# Nanobody edits against a gamma-butyrobetaine hydroxylase-like domain

The target is a bacterial gamma-butyrobetaine hydroxylase-like N-terminal domain-containing protein.

Target sequence: MILPQNIELTDPQTIRVEWRDGHLSLFSSRTLRLQCPCASCVNEWTGERTVREETIPADIRPTSWSLVGQYALAIGFSDGHNTGIYSFDLLRDLCPCDLCREERL

Starting nanobody, numbered sequentially along the chain: QVQLQESGGGLVQAGGSLRLSCAGSGRFSSLSRVAWFRQAPGKEREFVSSINMIYGTLVYRDSVKGRFTIARDNAANAVYLQMNSLKPEDTAVYYCAAIERFSPAEYWGQGTQVTVSS

In silico complex, binder last:
């Protein structure tokens, strides 16, 4: 199981996650907001995103985070949206680095 | 800084074998992941295999499972890709790539040509 070691809001629009396996993920706040898995953003039956891309500010920022058990990260955003719970598996699947993107099965 | 050098490519008949080597210089021990990618002419670069340098976890593209094996040799500061039962579809330039621990830096070798004739 891949677990985070450190989580930082180091840039206004970046969430930095250091993983215990030594990997580093630099997530764009906008990417995570657009990929929010909550019921307001995703139809649970079809997987279709119900959030409209144009309604999300280009400069959206993370405002808070907290751990959910040992499996997920809850993230709050500057548009007031705070219902997203991102499993560590989902976060690792969303890692933007070339090696992670190319390894996805 | 880490510098990666691939070797071991060449021309081989279908059904044959090759062993690629990715030798590292500099801070090879600082790497969290080493991977092999390949690119055939006119195609996008694709993942082949990787090794997590901390946990030893191995990942393979489905089309190479059972035929290719990735392994680390710490004494040689190298990662190997043993390629068996080669097929013409394996023809490509093979690249070694690596990521350092807790760093955005990625390192790529120059590539080594593998050609599998029918």
């Amino acid at each position: 199981m891949i677990l985070p070691q450190n989580i930082e809001l180091t840039d206004p629009q970046t969430i930095r996650v250091e993983w215990r396996d030594g990997h580093l993920s630099l997530f764009s706040s906008r990417t995570l907001r657009l990929q929010c898995p909550c019921a307001s953003c995703v139809n649970e039956w079809t997987g279709e995103r119900t959030v409209r891309e144009e309604t999300i500010p280009a400069d959206i920022r993370p405002t808070s985070w907290s751990l959910v058990g040992q499996y997920a990260l809850a993230i709050g955003f500057s548009d007031g949206h705070n219902t997203g719970i991102y499993s560590f598996d989902l976060l690792r699947d969303l890692c933007p680095c070339d090696l992670c993107r190319e390894e996805r099965l | 800084q880490v510098q990666l050098q691939e070797s071991g490519g060449g021309l081989v008949q279908a059904g044959g074998s090759l062993r690629l080597s990715c030798a590292g210089s500099g801070r090879f021990s600082s790497l969290s992941r080493v991977a092999w990618f390949r690119q055939a002419p006119g195609k996008e670069r694709e993942f082949v295999s990787s090794i997590n340098m901390i946990y030893g976890t191995l990942v393979y593209r489905d089309s190479v499972k059972g035929r290719f094996t990735i392994a680390r040799d710490n004494a040689a500061n190298a990662v190997y890709l043993q390629m068996n039962s080669l097929k013409p579809e394996d023809t490509a330039v093979y690249y070694c790539a690596a990521i350092e621990r807790f760093s955005p830096a990625e390192y790529w070798g120059q590539g080594t040509q593998v050609t599998v004739s029918s």

Nothing here is measured in a laboratory: every structure and every outcome is a computed prediction.

## CDR2, CDR1 and the flanks of CDR3

The first design has arginine in place of Ser50 and tyrosine in place of Asn52, both in the binder's CDR2. The change is predicted to hurt binding. Ser50 hydrogen-bonds to target Glu103 and Asn52 grazes target Asp21, whereas the variant has no reliable placement. Arginine could in principle pair with glutamate, but either larger side chain may lack room. The starting design remains the incumbent.

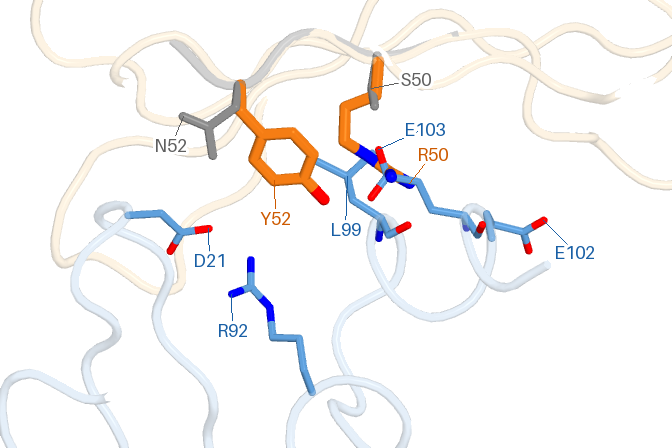
Arg50 and Tyr52 laid onto the earlier pose near target Asp21, Arg92 and Glu103, with old side chains gray, new ones orange and target residues blue. In every panel, a dashed line is a polar contact in that particular model; the description keeps to bonds found in a majority of the models.

Proline in place of Ala97, at the start of CDR3: probably a worse binder, by prediction. Ala97 only brushes target Leu99, and the variant finds no dependable binding position. Proline lacks a backbone amide hydrogen and may distort the base of the loop.

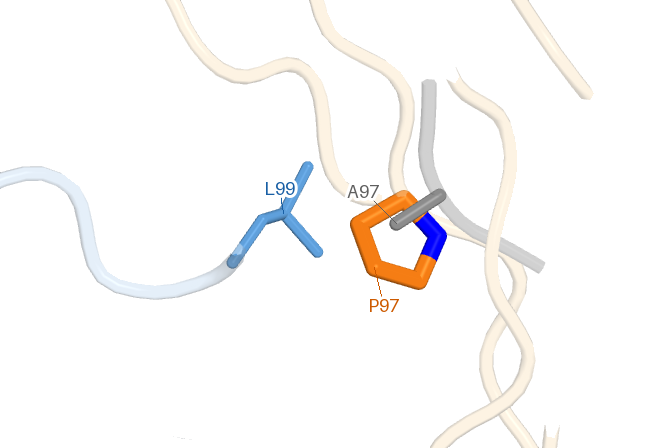
Proline in place of Ala97, with target Leu99.

Between the incumbent and a design with histidine in place of Arg33 (CDR1) and threonine in place of Tyr55 (CDR2), the better predicted binder is the incumbent. Arg33 forms a salt bridge with target Glu103, although it lies near the like-charged target Arg92. Tyr55 rests on target Asp21 and hydrogen-bonds to the backbone of target Arg20. The variant's placement is uncertain, and either shorter side chain could be responsible.

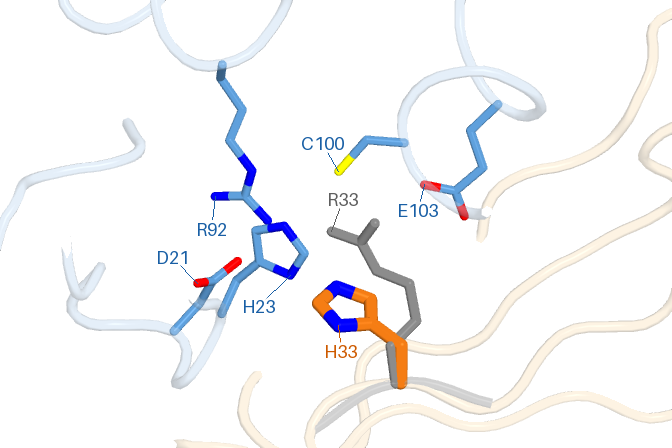
Histidine in place of Arg33, laid onto the earlier pose near target Asp21, Arg92 and Glu103.

Consider glutamine in place of both Tyr55 and CDR3's Glu106, which is predicted to improve binding. Gln55 gives up the hydrogen bond to target Arg20 but stays against target Asp21. Glu106 hydrogen-bonds to the backbone of target Asp98 while crowding that residue's negative charge, and the neutral Gln106 instead lies against target Leu99. Elsewhere, binder Asn52 gains a hydrogen bond to the backbone of target Asp21, and binder Phe47 loses contact with target Glu102. Relief of charge repulsion is a plausible cause, though neither edit is tested alone. This design becomes the incumbent.

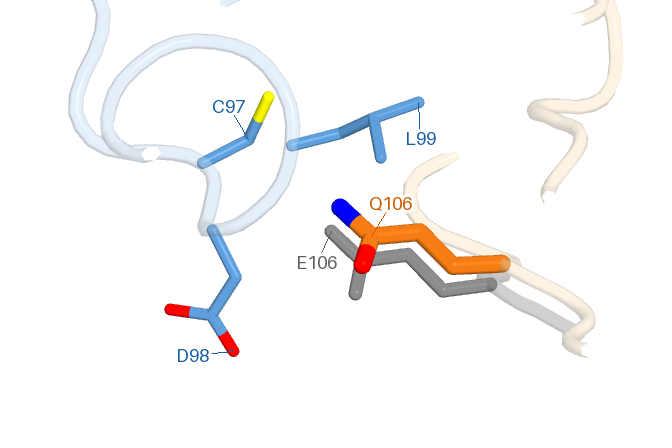
Glutamine in place of Glu106, with target Cys97, Asp98 and Leu99.

## The middle of CDR3

Glutamine in place of Phe102 is predicted to hurt binding severely. The phenylalanine lies against target Gln5, Glu18 and Gly22, and its backbone hydrogen-bonds to target Arg16 and to the backbone of Gly22. The variant cannot be placed with confidence, which suggests that a flexible polar side chain is a poor substitute for the ring.

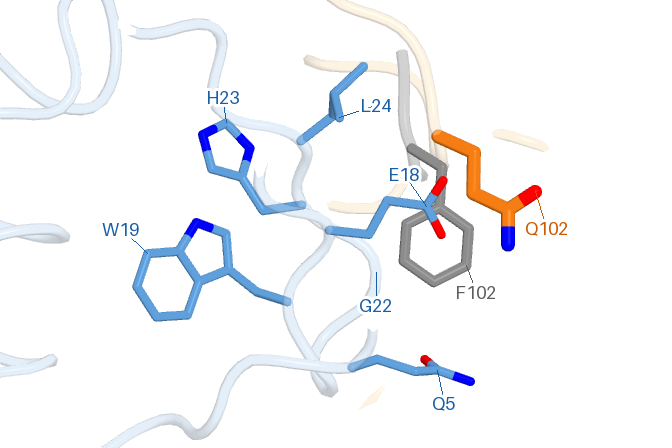
Glutamine in place of Phe102, with target Gln5, Glu18 and Gly22.

Histidine in place of Phe102: probably a much worse binder, as modelled. No trustworthy arrangement replaces the contacts with target Gln5, Glu18 and Gly22. Histidine is flat and aromatic but smaller and more polar, so a ring alone appears insufficient.

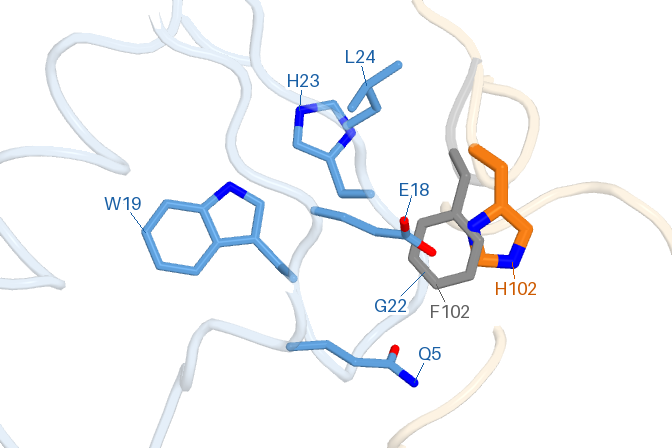
Histidine in place of Phe102, with target Gln5, Glu18 and Gly22.

Of the incumbent and a design with methionine in place of Phe102, the better predicted binder is the incumbent, by a wide margin. The placement is again unresolved, although methionine is hydrophobic. Together, the three substitutions suggest that this site needs a side chain that is both flat and nonpolar, perhaps to hold the backbone against target Gly22. Phe102 stays.

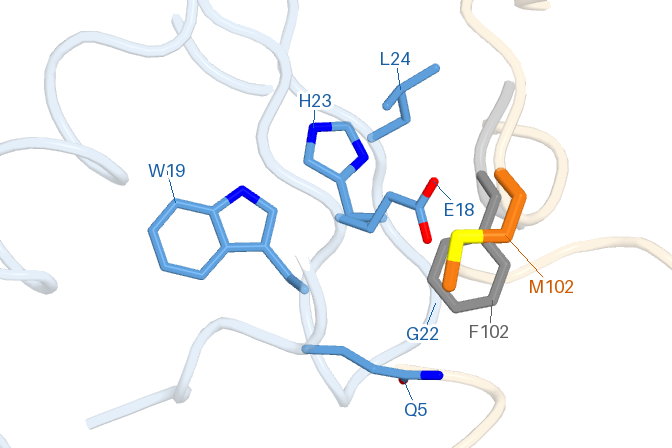
Methionine in place of Phe102, with target Gln5, Glu18 and Gly22.

## Contacts around target Asp21, Gly22 and Leu99

Consider tyrosine in place of Gln55 with valine in place of Gln106, which is expected to worsen binding sharply. The glutamines lie against target Asp21 and Leu99 respectively, and the variant has no settled position. Tyr55 is compatible with a bound arrangement in the starting design, so suspicion falls on the short, branched valine, but the pairing leaves this unproven.

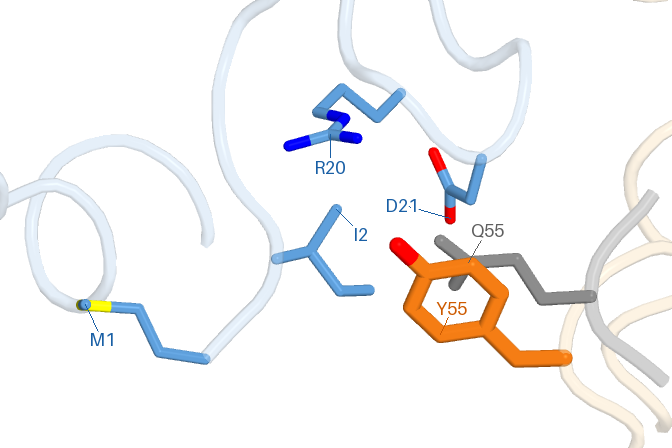
Tyrosine in place of Gln55, with target Met1, Ile2, Arg20 and Asp21.

Methionine in place of CDR3's Arg101 is predicted to hurt binding. Both side chains only skim target Gly22, so the contacts do not explain the loss. The positive charge may matter at a distance, given the nearby target Glu18 and Asp21.

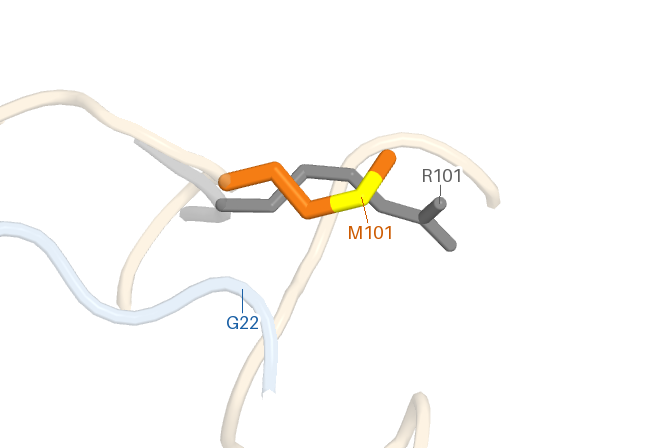
Methionine in place of Arg101, with target Gly22.

Tyrosine in place of Arg33, with alanine in place of CDR3's Ser103: probably a worse binder, by prediction. Tyr33 lies against target Leu99 and Glu103 and trades the salt bridge to Glu103 for a hydrogen bond. Ala103, like the serine, scarcely reaches target Leu24. The added packing may not repay the lost charge pair, though the alanine could also contribute.

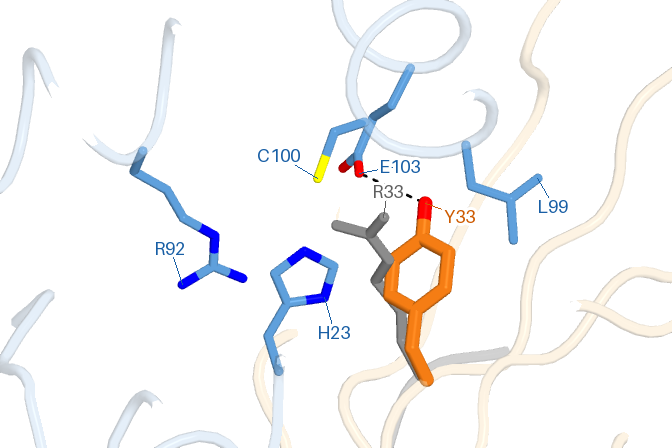
Tyrosine in place of Arg33, with target Arg92, Leu99 and Glu103.

Between the incumbent and a design with serine in place of Asn52 and asparagine in place of Arg101, the incumbent is by far the better predicted binder. Asn52 hydrogen-bonds to the backbone of target Asp21, while Arg101 grazes target Gly22. The variant has no reliable placement. Serine may be too short for that bond, and asparagine removes a positive charge, but the two effects cannot be separated.

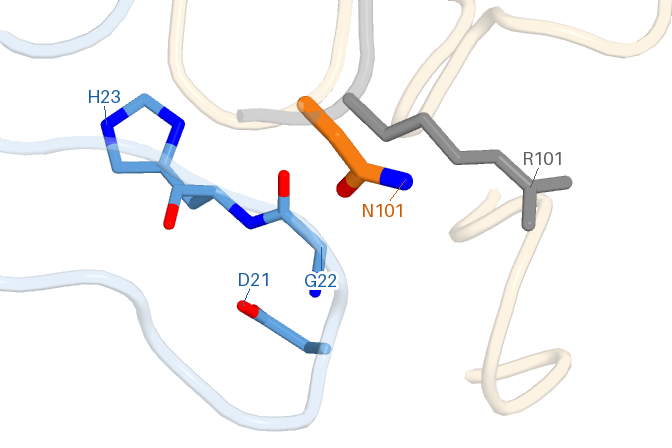
Asparagine in place of Arg101, laid onto the earlier pose near target Asp21, Gly22 and His23.

Consider proline in place of Arg101, which is predicted to worsen binding. The faint contact with target Gly22 persists and offers no explanation. Proline restricts the loop's backbone and, like methionine and asparagine, lacks the charge.

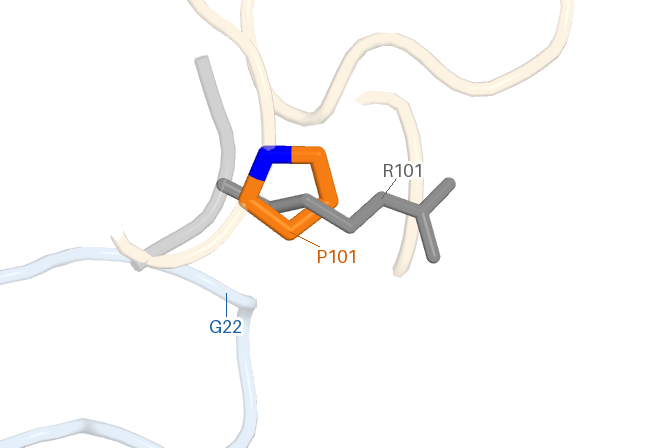
Proline in place of Arg101, with target Gly22.

## CDR3 at target Leu24 and Leu26, and the CDR1 face

Lysine in place of Arg101, together with threonine in place of Pro104, is predicted to help binding. Lys101 keeps the positive charge and the faint contact with target Gly22. In the incumbent, Pro104 only brushes target Leu24, whereas Thr104 settles against target Leu26. Threonine's methyl group suits a leucine surface, and removing proline may let the loop adjust, although neither edit can be credited alone. Both pass into the new incumbent.

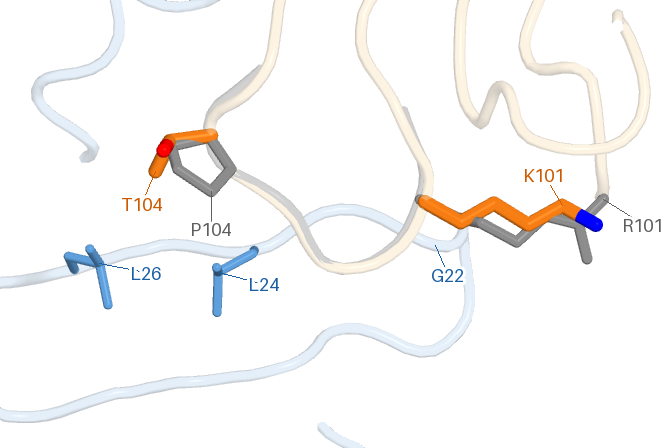
Threonine in place of Pro104 and lysine in place of Arg101, with target Gly22, Leu24 and Leu26.

Methionine in place of Arg33: probably a much worse binder, as modelled. The salt bridge to target Glu103 dwindles to a marginal contact. Ending the like-charge encounter with target Arg92 evidently does not compensate. This single edit suggests that the positive charge is valuable here, consistent with the histidine and tyrosine designs.

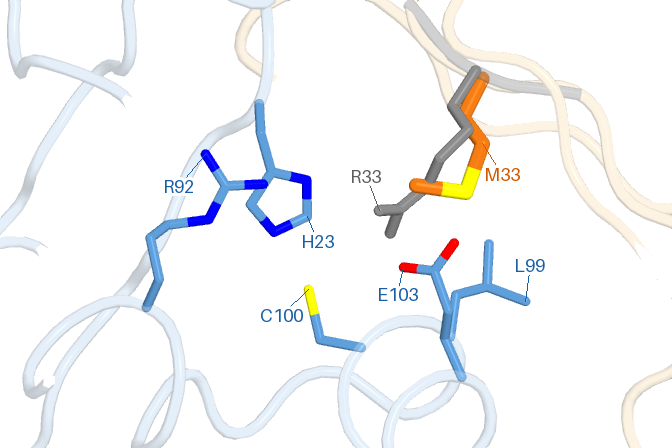
Methionine in place of Arg33, with target Arg92, Leu99 and Glu103.

Of the incumbent and a design with asparagine in place of Ser103, the better predicted binder is the incumbent. Either residue makes only slight contact with target Leu24, so the contacts leave the difference unexplained. Serine may better support the shape of the loop.

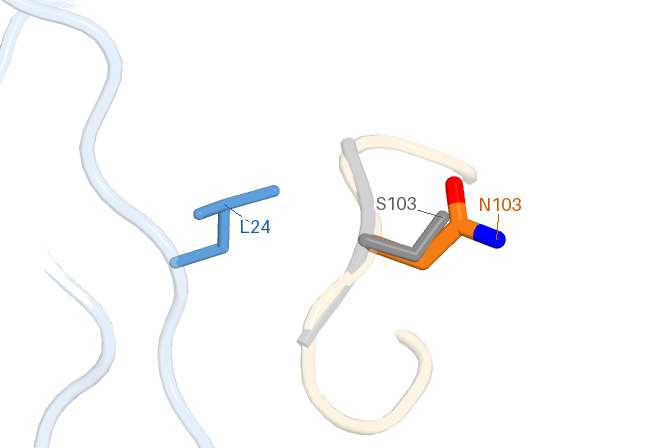
Asparagine in place of Ser103, with target Leu24.

Consider lysine in place of Ser32 (CDR1) with phenylalanine in place of Ile54 (CDR2), which is expected to worsen binding greatly. Ser32 sits against target Gly22 and Ile54 against target Asp21, and the variant cannot be positioned confidently. Both edits add bulk against the same target loop, and either may overcrowd it.

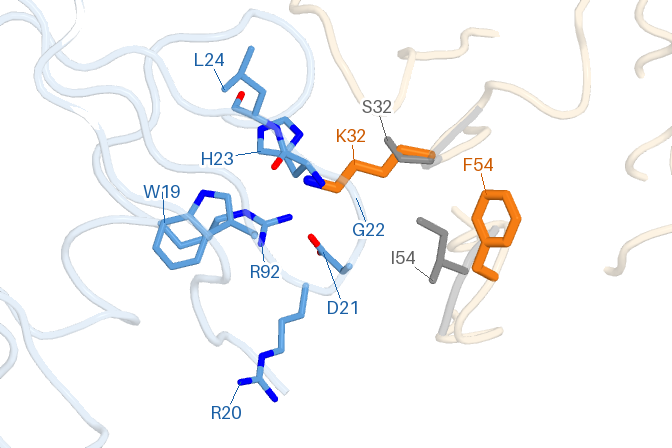
Phe54 and Lys32 laid onto the earlier pose near target Arg20, Asp21, Gly22 and His23.

Glycine in place of Ser103, together with valine in place of Thr104, is predicted to hurt binding severely. Ser103 grazes target Leu24 and Thr104 rests on target Leu26, while the variant has no dependable placement. Valine matches threonine's shape but lacks its hydroxyl, and glycine makes the backbone more flexible. Either could unsettle the loop next to binder Phe102.

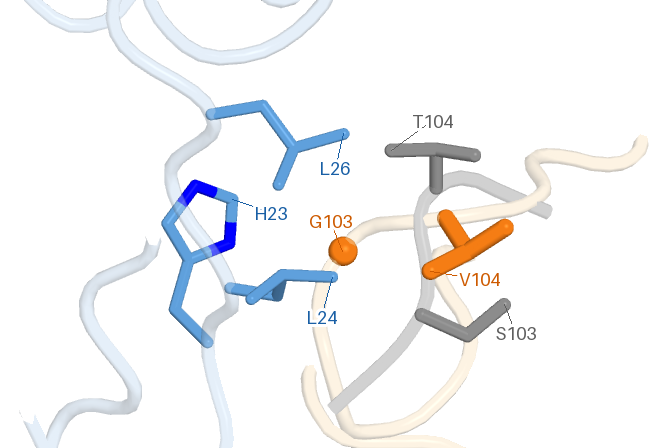
Val104 and Gly103 laid onto the earlier pose near target His23, Leu24 and Leu26.

Phenylalanine in place of CDR1's Ala35: probably a better binder, by prediction. Ala35 makes no consistent contact, whereas Phe35 reaches target Leu99 and Glu103. Binder Val59 also comes to rest against target Glu103. The ring appears to fill unused space beside this target helix, offering a nonpolar face to the leucine and to the glutamate's carbon chain. The edit is kept.

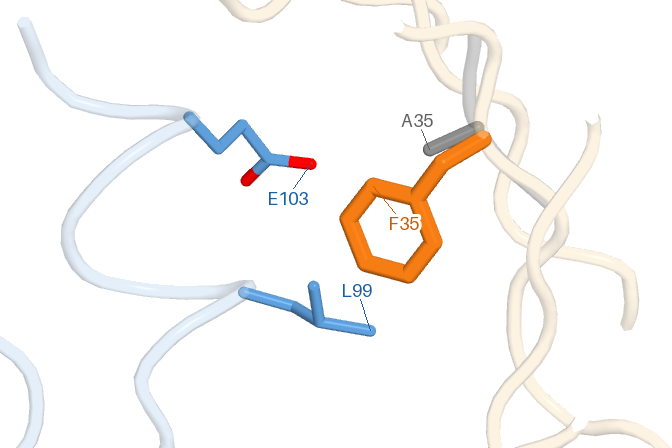
Phenylalanine in place of Ala35, with target Leu99 and Glu103.

## The resulting interface

The best design overall carries Phe35, Gln55, Lys101, Thr104 and Gln106. It is predicted to bind far better than the starting nanobody, although its modelled interface is only moderately certain.

Final sequence: QVQLQESGGGLVQAGGSLRLSCAGSGRFSSLSRVFWFRQAPGKEREFVSSINMIQGTLVYRDSVKGRFTIARDNAANAVYLQMNSLKPEDTAVYYCAAIEKFSTAQYWGQGTQVTVSS

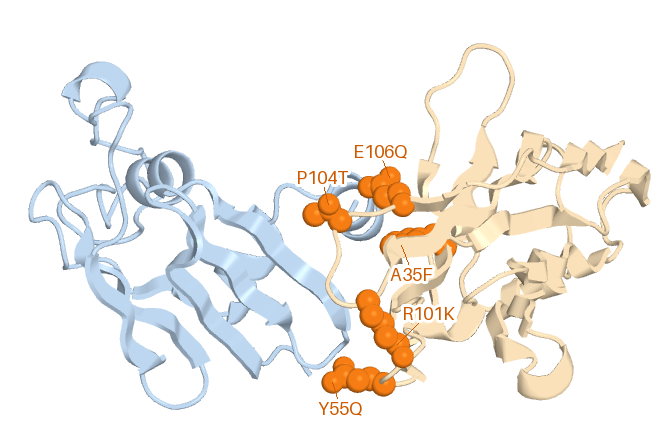
The whole final complex, with the target pale blue, the binder pale orange and the side chains that differ from the start as orange spheres.

The predictions favor a binder that spans two parts of the target. The first is the Asp21–Gly22 loop and its neighboring strands. Here the binder's Phe102 should be kept, since polar, smaller aromatic and flexible nonpolar replacements all fare much worse. Binder Ser32, Asn52, Ile54 and Gln55 line the loop, with Asn52 hydrogen-bonding to its backbone. In CDR3, the favored combination is a positive residue at 101, serine at 103 and threonine at 104, against target Leu26.

The second is the helix bearing target Asp98, Leu99, Glu102 and Glu103. Leu99 is best served by nonpolar cover, supplied by binder Phe35, Phe37, Ile99 and Trp108. The acidic residues take polar or positive partners: in the final model, binder Gln106 hydrogen-bonds to Asp98, Arg45 forms a salt bridge with Glu102, and Ser50 hydrogen-bonds to Glu103. Arginine is also favored at binder position 33, where its partner shifts from target Glu103 to target Asp21 in the final model.

The predictions argue against proline at binder positions 97 and 101, and against losing the positive charge at 33 or 101. On the weaker evidence of paired edits, they also disfavor an acidic side chain facing target Asp98 and extra bulk at binder positions 32, 50, 52 and 54. Added bulk is favored at position 35, where a small side chain leaves space beside the target unused.